Nanobody designs against restriction endonuclease subunit R

The target was restriction endonuclease subunit R from Flavobacteriales, possibly a single domain of it.

Target sequence: MNDNKPYIFDVVRKKFIVLTPEEWVRQNVVKYLIEKDVSLNHIAIEKKIIVNNLKKRFDIVVFDRDSNVLLLVECKSSDVKIDQKVFDQIAIYNKSINSNYMMVTNGLDHYYFEIDYTKMNYKFLNKFPLK

Starting nanobody, numbered sequentially along the chain: QVQLQESGGGLVQAGGSLRLSCAASGSTSSIIGMGWYRQAPGKQRELVAHSFSPSFIIYADSVKGRFTISRDNAKNTVYLQMNSLKPEDTAVYYCNALVRRGPFDQTEYWGQGTQVTVSS

Every structure and effect reported here was computed, not measured.

The first design made the nanobody mutations H50->F + R100->E. H50 in CDR2 had rested against target F124, while R100 in CDR3 had formed a salt bridge with target D109 and a hydrogen bond to the backbone of target L108. The variant's predicted affinity was far lower than that of the baseline, the best design so far and here the starting sequence. No reliable binding pose emerged. Placing a negative charge beside D109 was a plausible cause, but the two mutations were not tested separately.

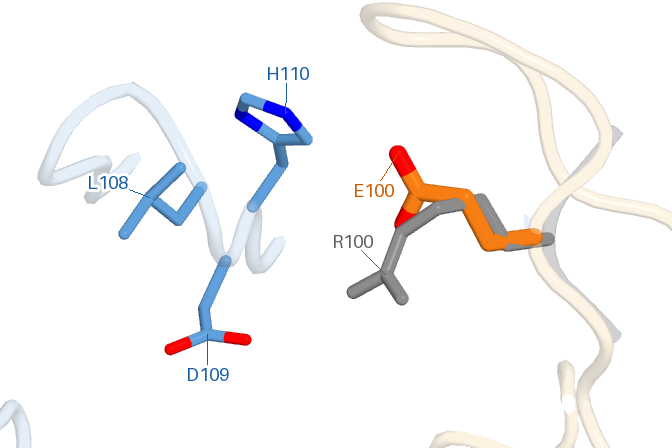
R100->E near target L108, D109 and H110, with the old side chain gray, the new one orange and target residues blue. Each close-up shows one of several predicted models, with close polar atoms joined by dashes; the description keeps to bonds found in a majority of the models.

Next came L98->F + F104->L, both in CDR3. L98 had touched target N126. F104 had packed against target N28, V29, Y32, M103 and H110, with a backbone hydrogen bond to target Y112. The variant was expected to lose much of its affinity, and it could not be placed confidently on the target. Shrinking a ring with so many neighbors looked costly, although either mutation could have contributed.

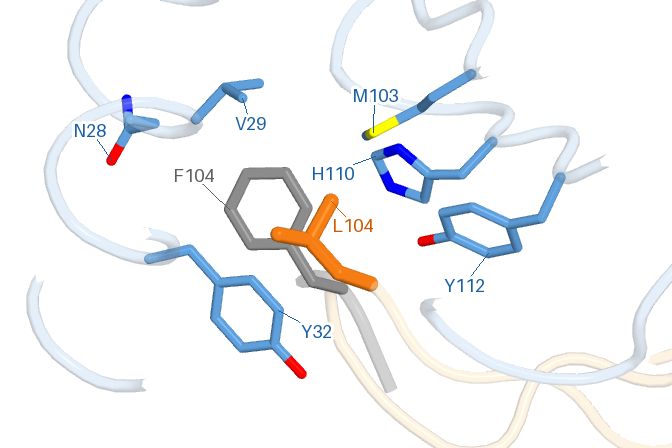
F104->L among target N28, V29, Y32, M103, H110 and Y112.

L98->F was then made alone, replacing the leucine that lay against target N126. This sequence was predicted to bind more loosely than the baseline. The phenylalanine touched target L125 as well as N126, and binder I58 picked up target F87, so the contacts did not explain the decline. The loss was smaller than in the double mutant, suggesting that F104->L had done additional damage there.

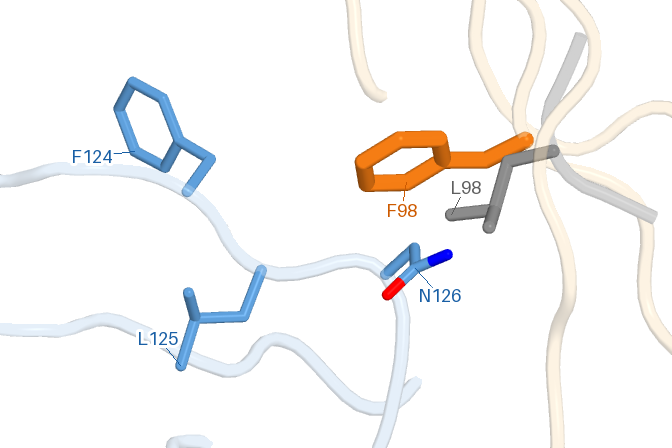
L98->F beside target F124, L125 and N126.

The following design combined P103->Y + Q106->R in CDR3. P103 had made a backbone hydrogen bond to target H110, and Q106 had only grazed target H110, Y112, N126 and K127. Built from the starting sequence, the variant was the stronger binder in the prediction, and it became the baseline. Y103 kept the backbone bond, packed against target N28 and G107, and hydrogen bonded to the G107 backbone. R106 bonded to the backbone of target H110 and lay against Y112, while binder H50 lost its contact with target F124. Both new side chains seemed to reach surface that the shorter ones had left unused, so neither could take sole credit.

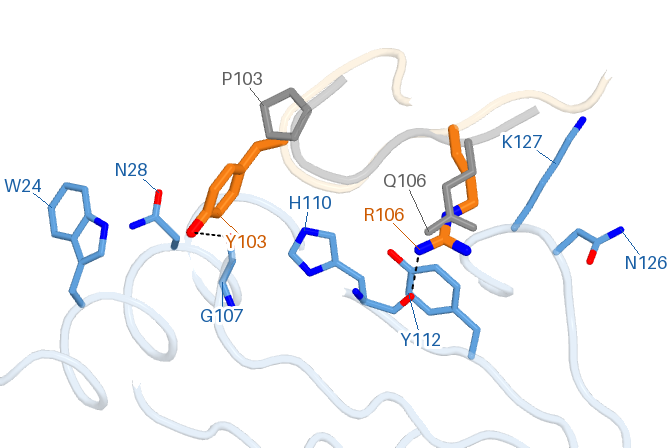
P103->Y + Q106->R, with target residues including N28, G107, H110 and Y112.

Y103->P + D105->S was tried on that baseline. The tyrosine had engaged target N28, G107 and H110. D105, also in CDR3, had packed against and hydrogen bonded to target Y32, and had formed a salt bridge with target K36. For this variant, computed affinity declined steeply, and no dependable pose was found. The pair removed both a ring and a charge, and either loss could have mattered.

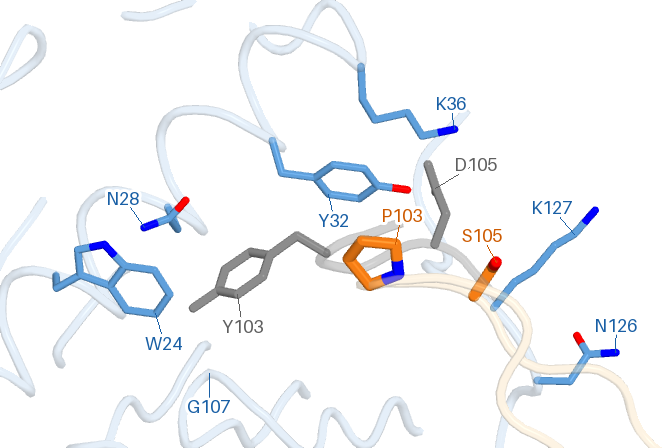
Y103->P + D105->S, with target residues including N28, Y32, K36 and G107.

Y103->P by itself took away the ring lying against target N28 and G107 while leaving binder D105 and R106 in place. Its predicted effect was to reduce binding sharply, again without a trustworthy pose. R106 apparently could not sustain the earlier gain without the tyrosine, though its own contribution remained unknown.

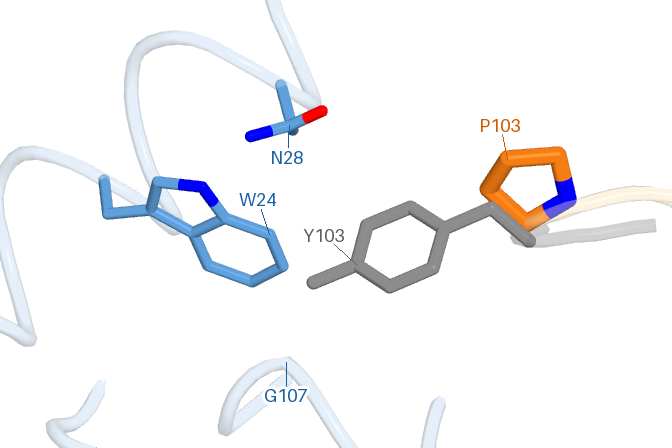
Y103->P near target W24, N28 and G107.

F104->T changed the residue seated among target N28, V29, Y32, M103 and H110. Compared with the baseline, the variant's modelled affinity was far lower. No convincing complex was obtained. A small, polar threonine probably could not fill a site whose valine, methionine and aromatic walls suited a large nonpolar ring.

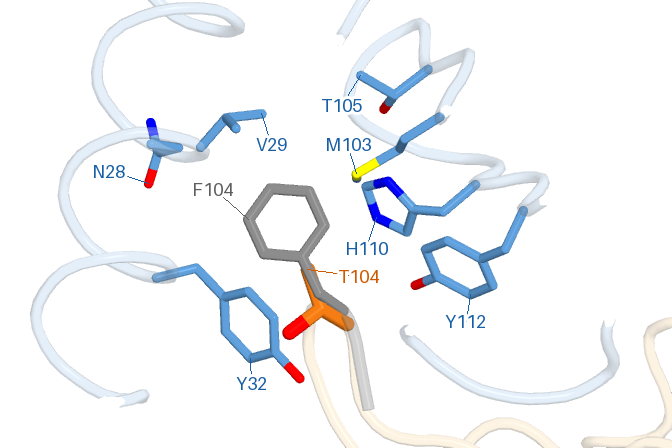
F104->T among target N28, V29, Y32, M103, T105, H110 and Y112.

In CDR2, S55->Y replaced a serine that had touched target K81. The variant was expected to keep roughly the affinity of the baseline, and S55 was retained. The tyrosine packed against target K81 and D83, and its backbone hydrogen bonded to that of target Q84. This polar patch seemed to have room for a ring but little to offer it.

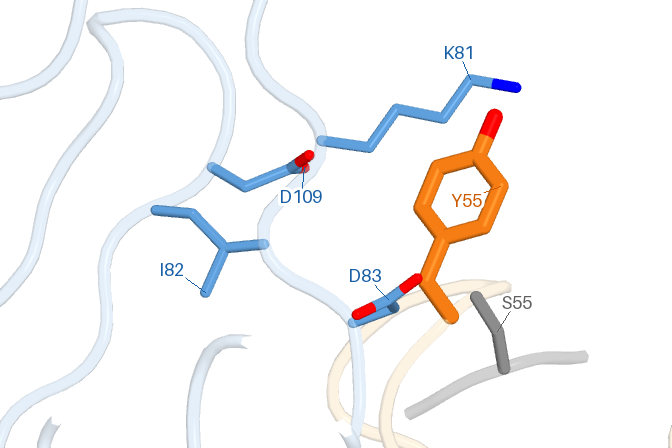
S55->Y near target K81, I82, D83 and D109.

Y103->D put a short acid in place of the tyrosine that had contacted target N28, G107 and H110. The sequence was predicted to bind much more loosely. Only the backbone bond to H110 survived at that position, and binder R106 no longer packed against target Y112. The aspartate was probably too short to replace the ring, and it may also have paid a price for bringing a charge to the interface.

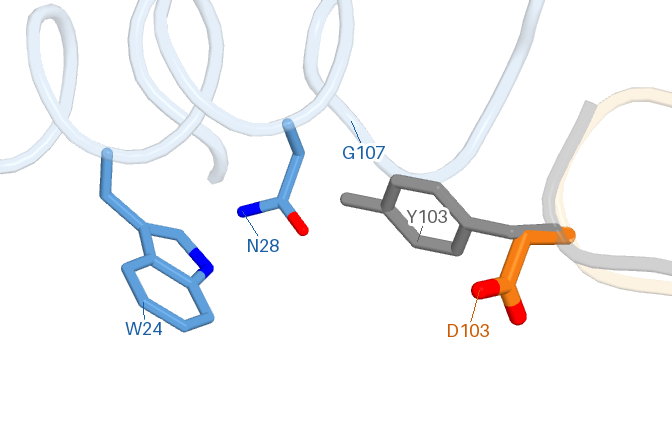
Y103->D near target W24, N28 and G107.

Y103->G removed the side chain altogether, along with its packing on target N28 and G107. Set against the baseline, this was the weaker predicted binder, though by less than the proline or aspartate variants. The glycine merely brushed target H110. Binder D105 and R106 lost their packing on target Y32 and Y112, and framework Y37 lost a hydrogen bond to target N126. In exchange, binder F56 reached target I82, binder I57 made a backbone bond to target Q84, and binder R100 paired with target D109. A flexible glycine may have let the nanobody resettle and recover part of the loss, but all three replacements pointed to the value of the tyrosine side chain.

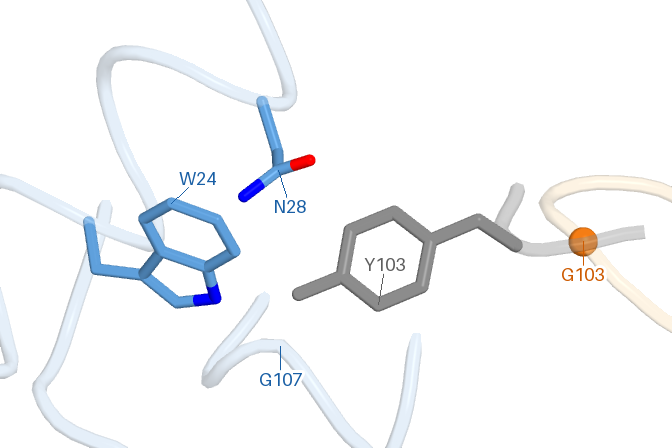
Y103->G near target W24, N28 and G107.

F52->P altered a CDR2 residue that had packed against target Y111 and F124. For this variant, predicted affinity improved, and it became the baseline, carrying Y103 and R106 with it. The proline touched the same two aromatic residues, so the contacts gave no explanation. Its compact ring may have fitted them better or steadied the loop.

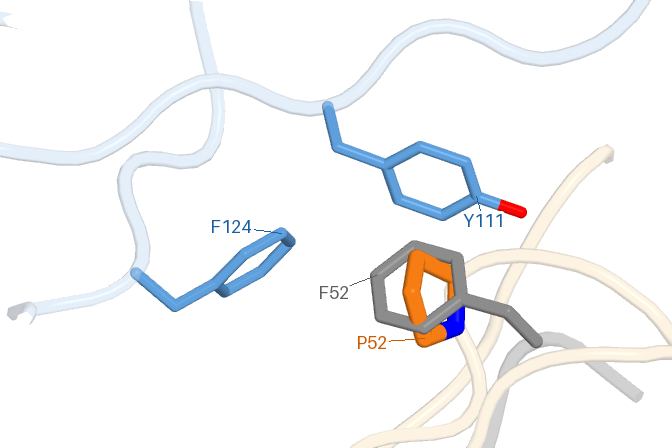
F52->P beside target Y111 and F124.

The next design was F56->P + Y103->F. F56 in CDR2 had lain against target D83, Q84, F87, Y111 and F113, and Y103 had packed on target N28 and G107 and hydrogen bonded to the G107 backbone. The computed effect was to weaken binding greatly, leaving no reliable pose. Losing the broad packing of F56 seemed the more drastic change, but the tyrosine hydroxyl went too, and the two effects could not be separated.

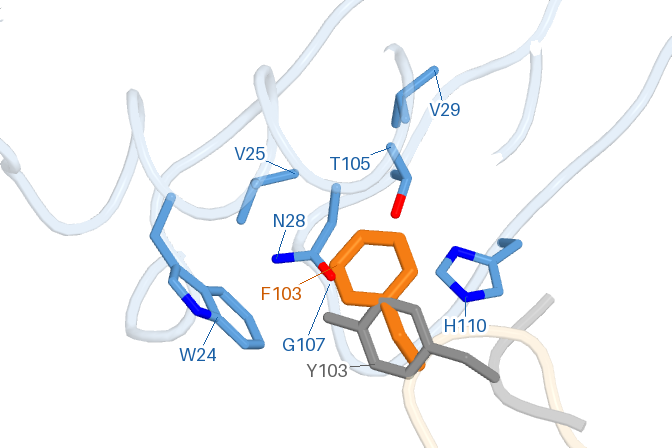
Y103->F, with target residues including W24, N28, G107 and H110.

D105->P replaced the aspartate that had engaged target Y32 and K36. The variant's affinity appeared far lower than the baseline's in the prediction. Proline still touched Y32 but made neither the hydrogen bond nor the salt bridge. Binder Y103 also lost its bond to the target G107 backbone, and binder F104 lost its backbone bond to target Y112. Besides removing the acid, proline probably distorted the stretch of CDR3 that positioned both rings.

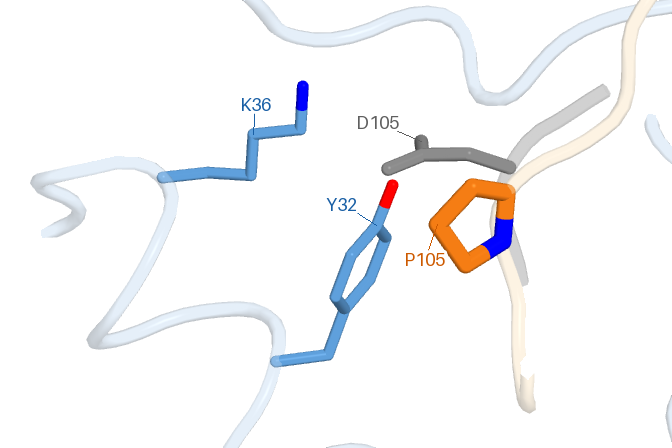
D105->P beside target Y32 and K36.

I58->V + D105->E shortened one side chain and lengthened another. I58 in CDR2 had touched target F124, and D105 had held target Y32 and K36. The variant was expected to retain about the same affinity, and neither mutation was carried forward. Valine still met F124, and glutamate reproduced the packing, hydrogen bond and salt bridge of the aspartate. Preserving the chemistry seemed to matter more here than exact length.

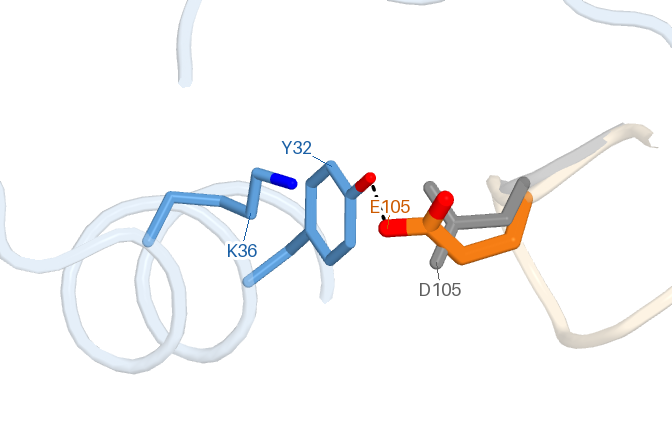
D105->E beside target Y32 and K36.

F104->L was then made singly, at the ring surrounded by target N28, V29, Y32, M103 and H110. This sequence bound far more loosely in the model. Leucine kept the last three contacts and the backbone bond to target Y112 but no longer reached N28 or V29, and binder Y103 lost its bond to the target G107 backbone. Taken with the threonine result, this suggested that the site needed the size and flat shape of phenylalanine as well as its nonpolar character.

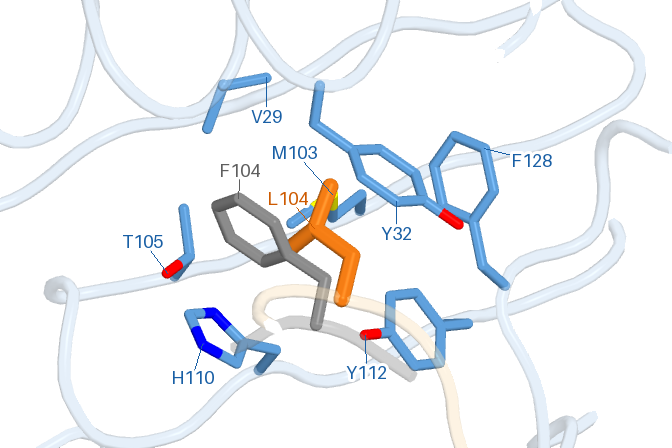
F104->L, with target residues including V29, Y32, M103, H110 and Y112.

S55->K changed a serine that, in this baseline, had touched target K81 and hydrogen bonded to the backbone of target I82. Relative to the baseline, the variant was probably the weaker predicted binder, and it was not kept. Lysine stayed against K81 but lacked the bond to I82, and binder S53 lost contact with target D109. Since tyrosine had been tolerated earlier, a positive charge next to K81 was a likelier problem than bulk.

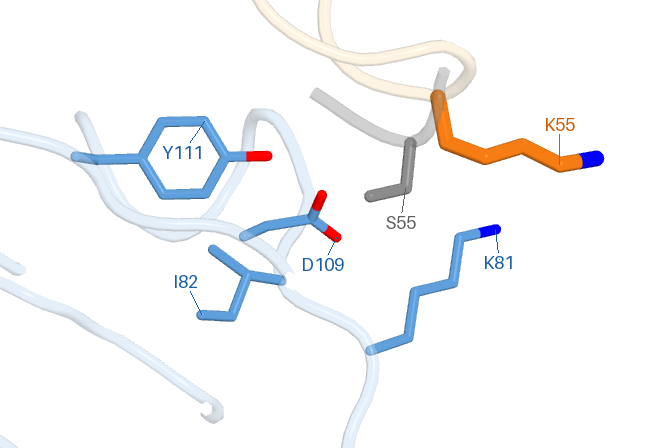
S55->K near target K81, I82, D109 and Y111.

R101->I changed a CDR3 residue that had made no consistent contact with the target. For this variant, computed affinity improved, and it became the baseline. The isoleucine had no stable contact either, so the gain could not be read from the interface. An indirect effect on loop shape or overall charge was possible.

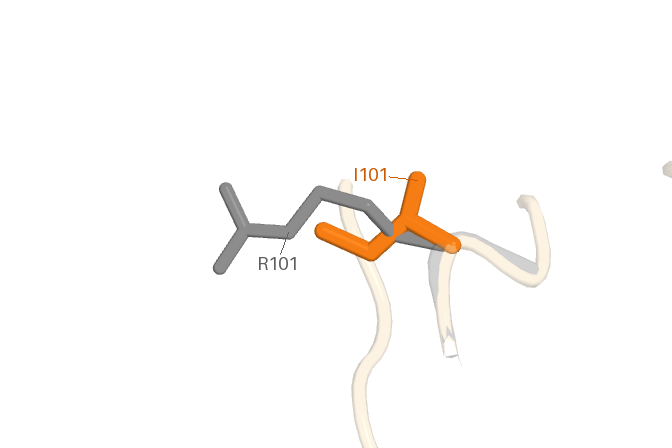
R101->I, with no target residue close enough to be drawn.

F56->D + D105->E was made on that baseline. F56 had packed against target D83, Q84, F87, Y111 and F113, and D105 had packed against and hydrogen bonded to target Y32. The predicted effect was to cut binding severely, and no credible pose remained. Glutamate at 105 had been tolerated alongside I58->V, so suspicion fell on F56->D, which would put an acid against an aromatic patch and near target D83. That mutation was never tested alone.

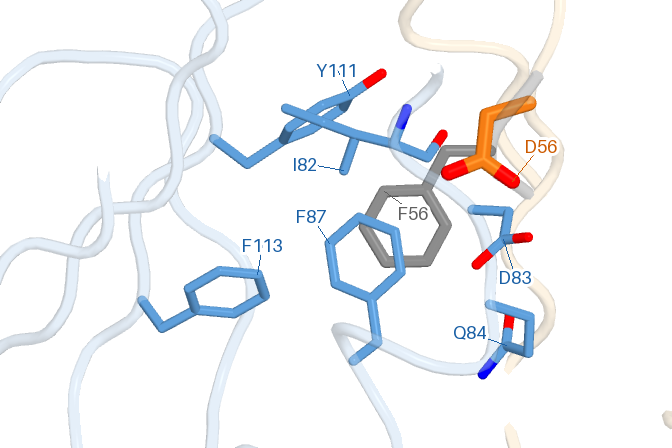
F56->D among target I82, D83, Q84, F87, Y111 and F113.

The best design overall carried F52->P + R101->I + P103->Y + Q106->R. It was predicted to bind far better than the starting nanobody, with moderate confidence in the modelled interface.

Final sequence: QVQLQESGGGLVQAGGSLRLSCAASGSTSSIIGMGWYRQAPGKQRELVAHSPSPSFIIYADSVKGRFTISRDNAKNTVYLQMNSLKPEDTAVYYCNALVRIGYFDRTEYWGQGTQVTVSS

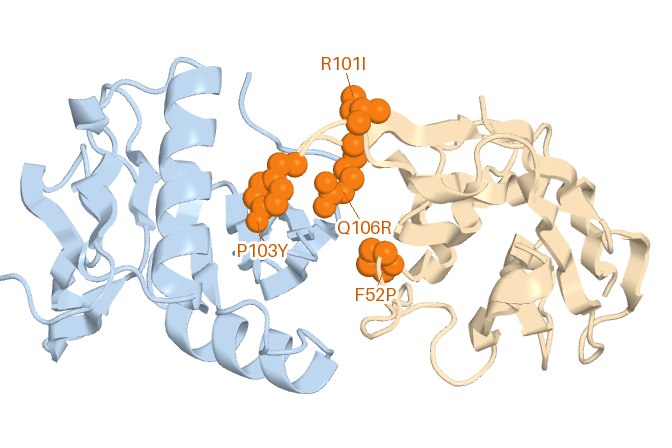
The whole final complex, with the target pale blue, the binder pale orange and the side chains that differ from the start as orange spheres.

On this target, the predictions favored an interface built around three binder positions in CDR3. They called for tyrosine at 103 against target N28 and G107, phenylalanine at 104 among target N28, V29, Y32, M103 and H110, and an acid at 105 facing target Y32 and K36. Arginine at 106 added a bond to the target H110 backbone, although its benefit was never isolated. Leucine was preferred to phenylalanine at 98, and isoleucine to arginine at the noncontacting position 101.

In CDR2, the predictions favored proline at 52 against target Y111 and F124, and supported keeping phenylalanine at 56 against target F87, Y111 and F113, though only paired mutations tested it. Position 55 accepted serine or tyrosine, and 58 appeared to accept isoleucine or valine. The clearest things to avoid were the smaller replacements tried for Y103 and F104, and proline at 105. With less certainty, the predictions also argued against like charges facing each other: lysine at 55 beside target K81, or an acid at 56 or 100 near target D83 or D109.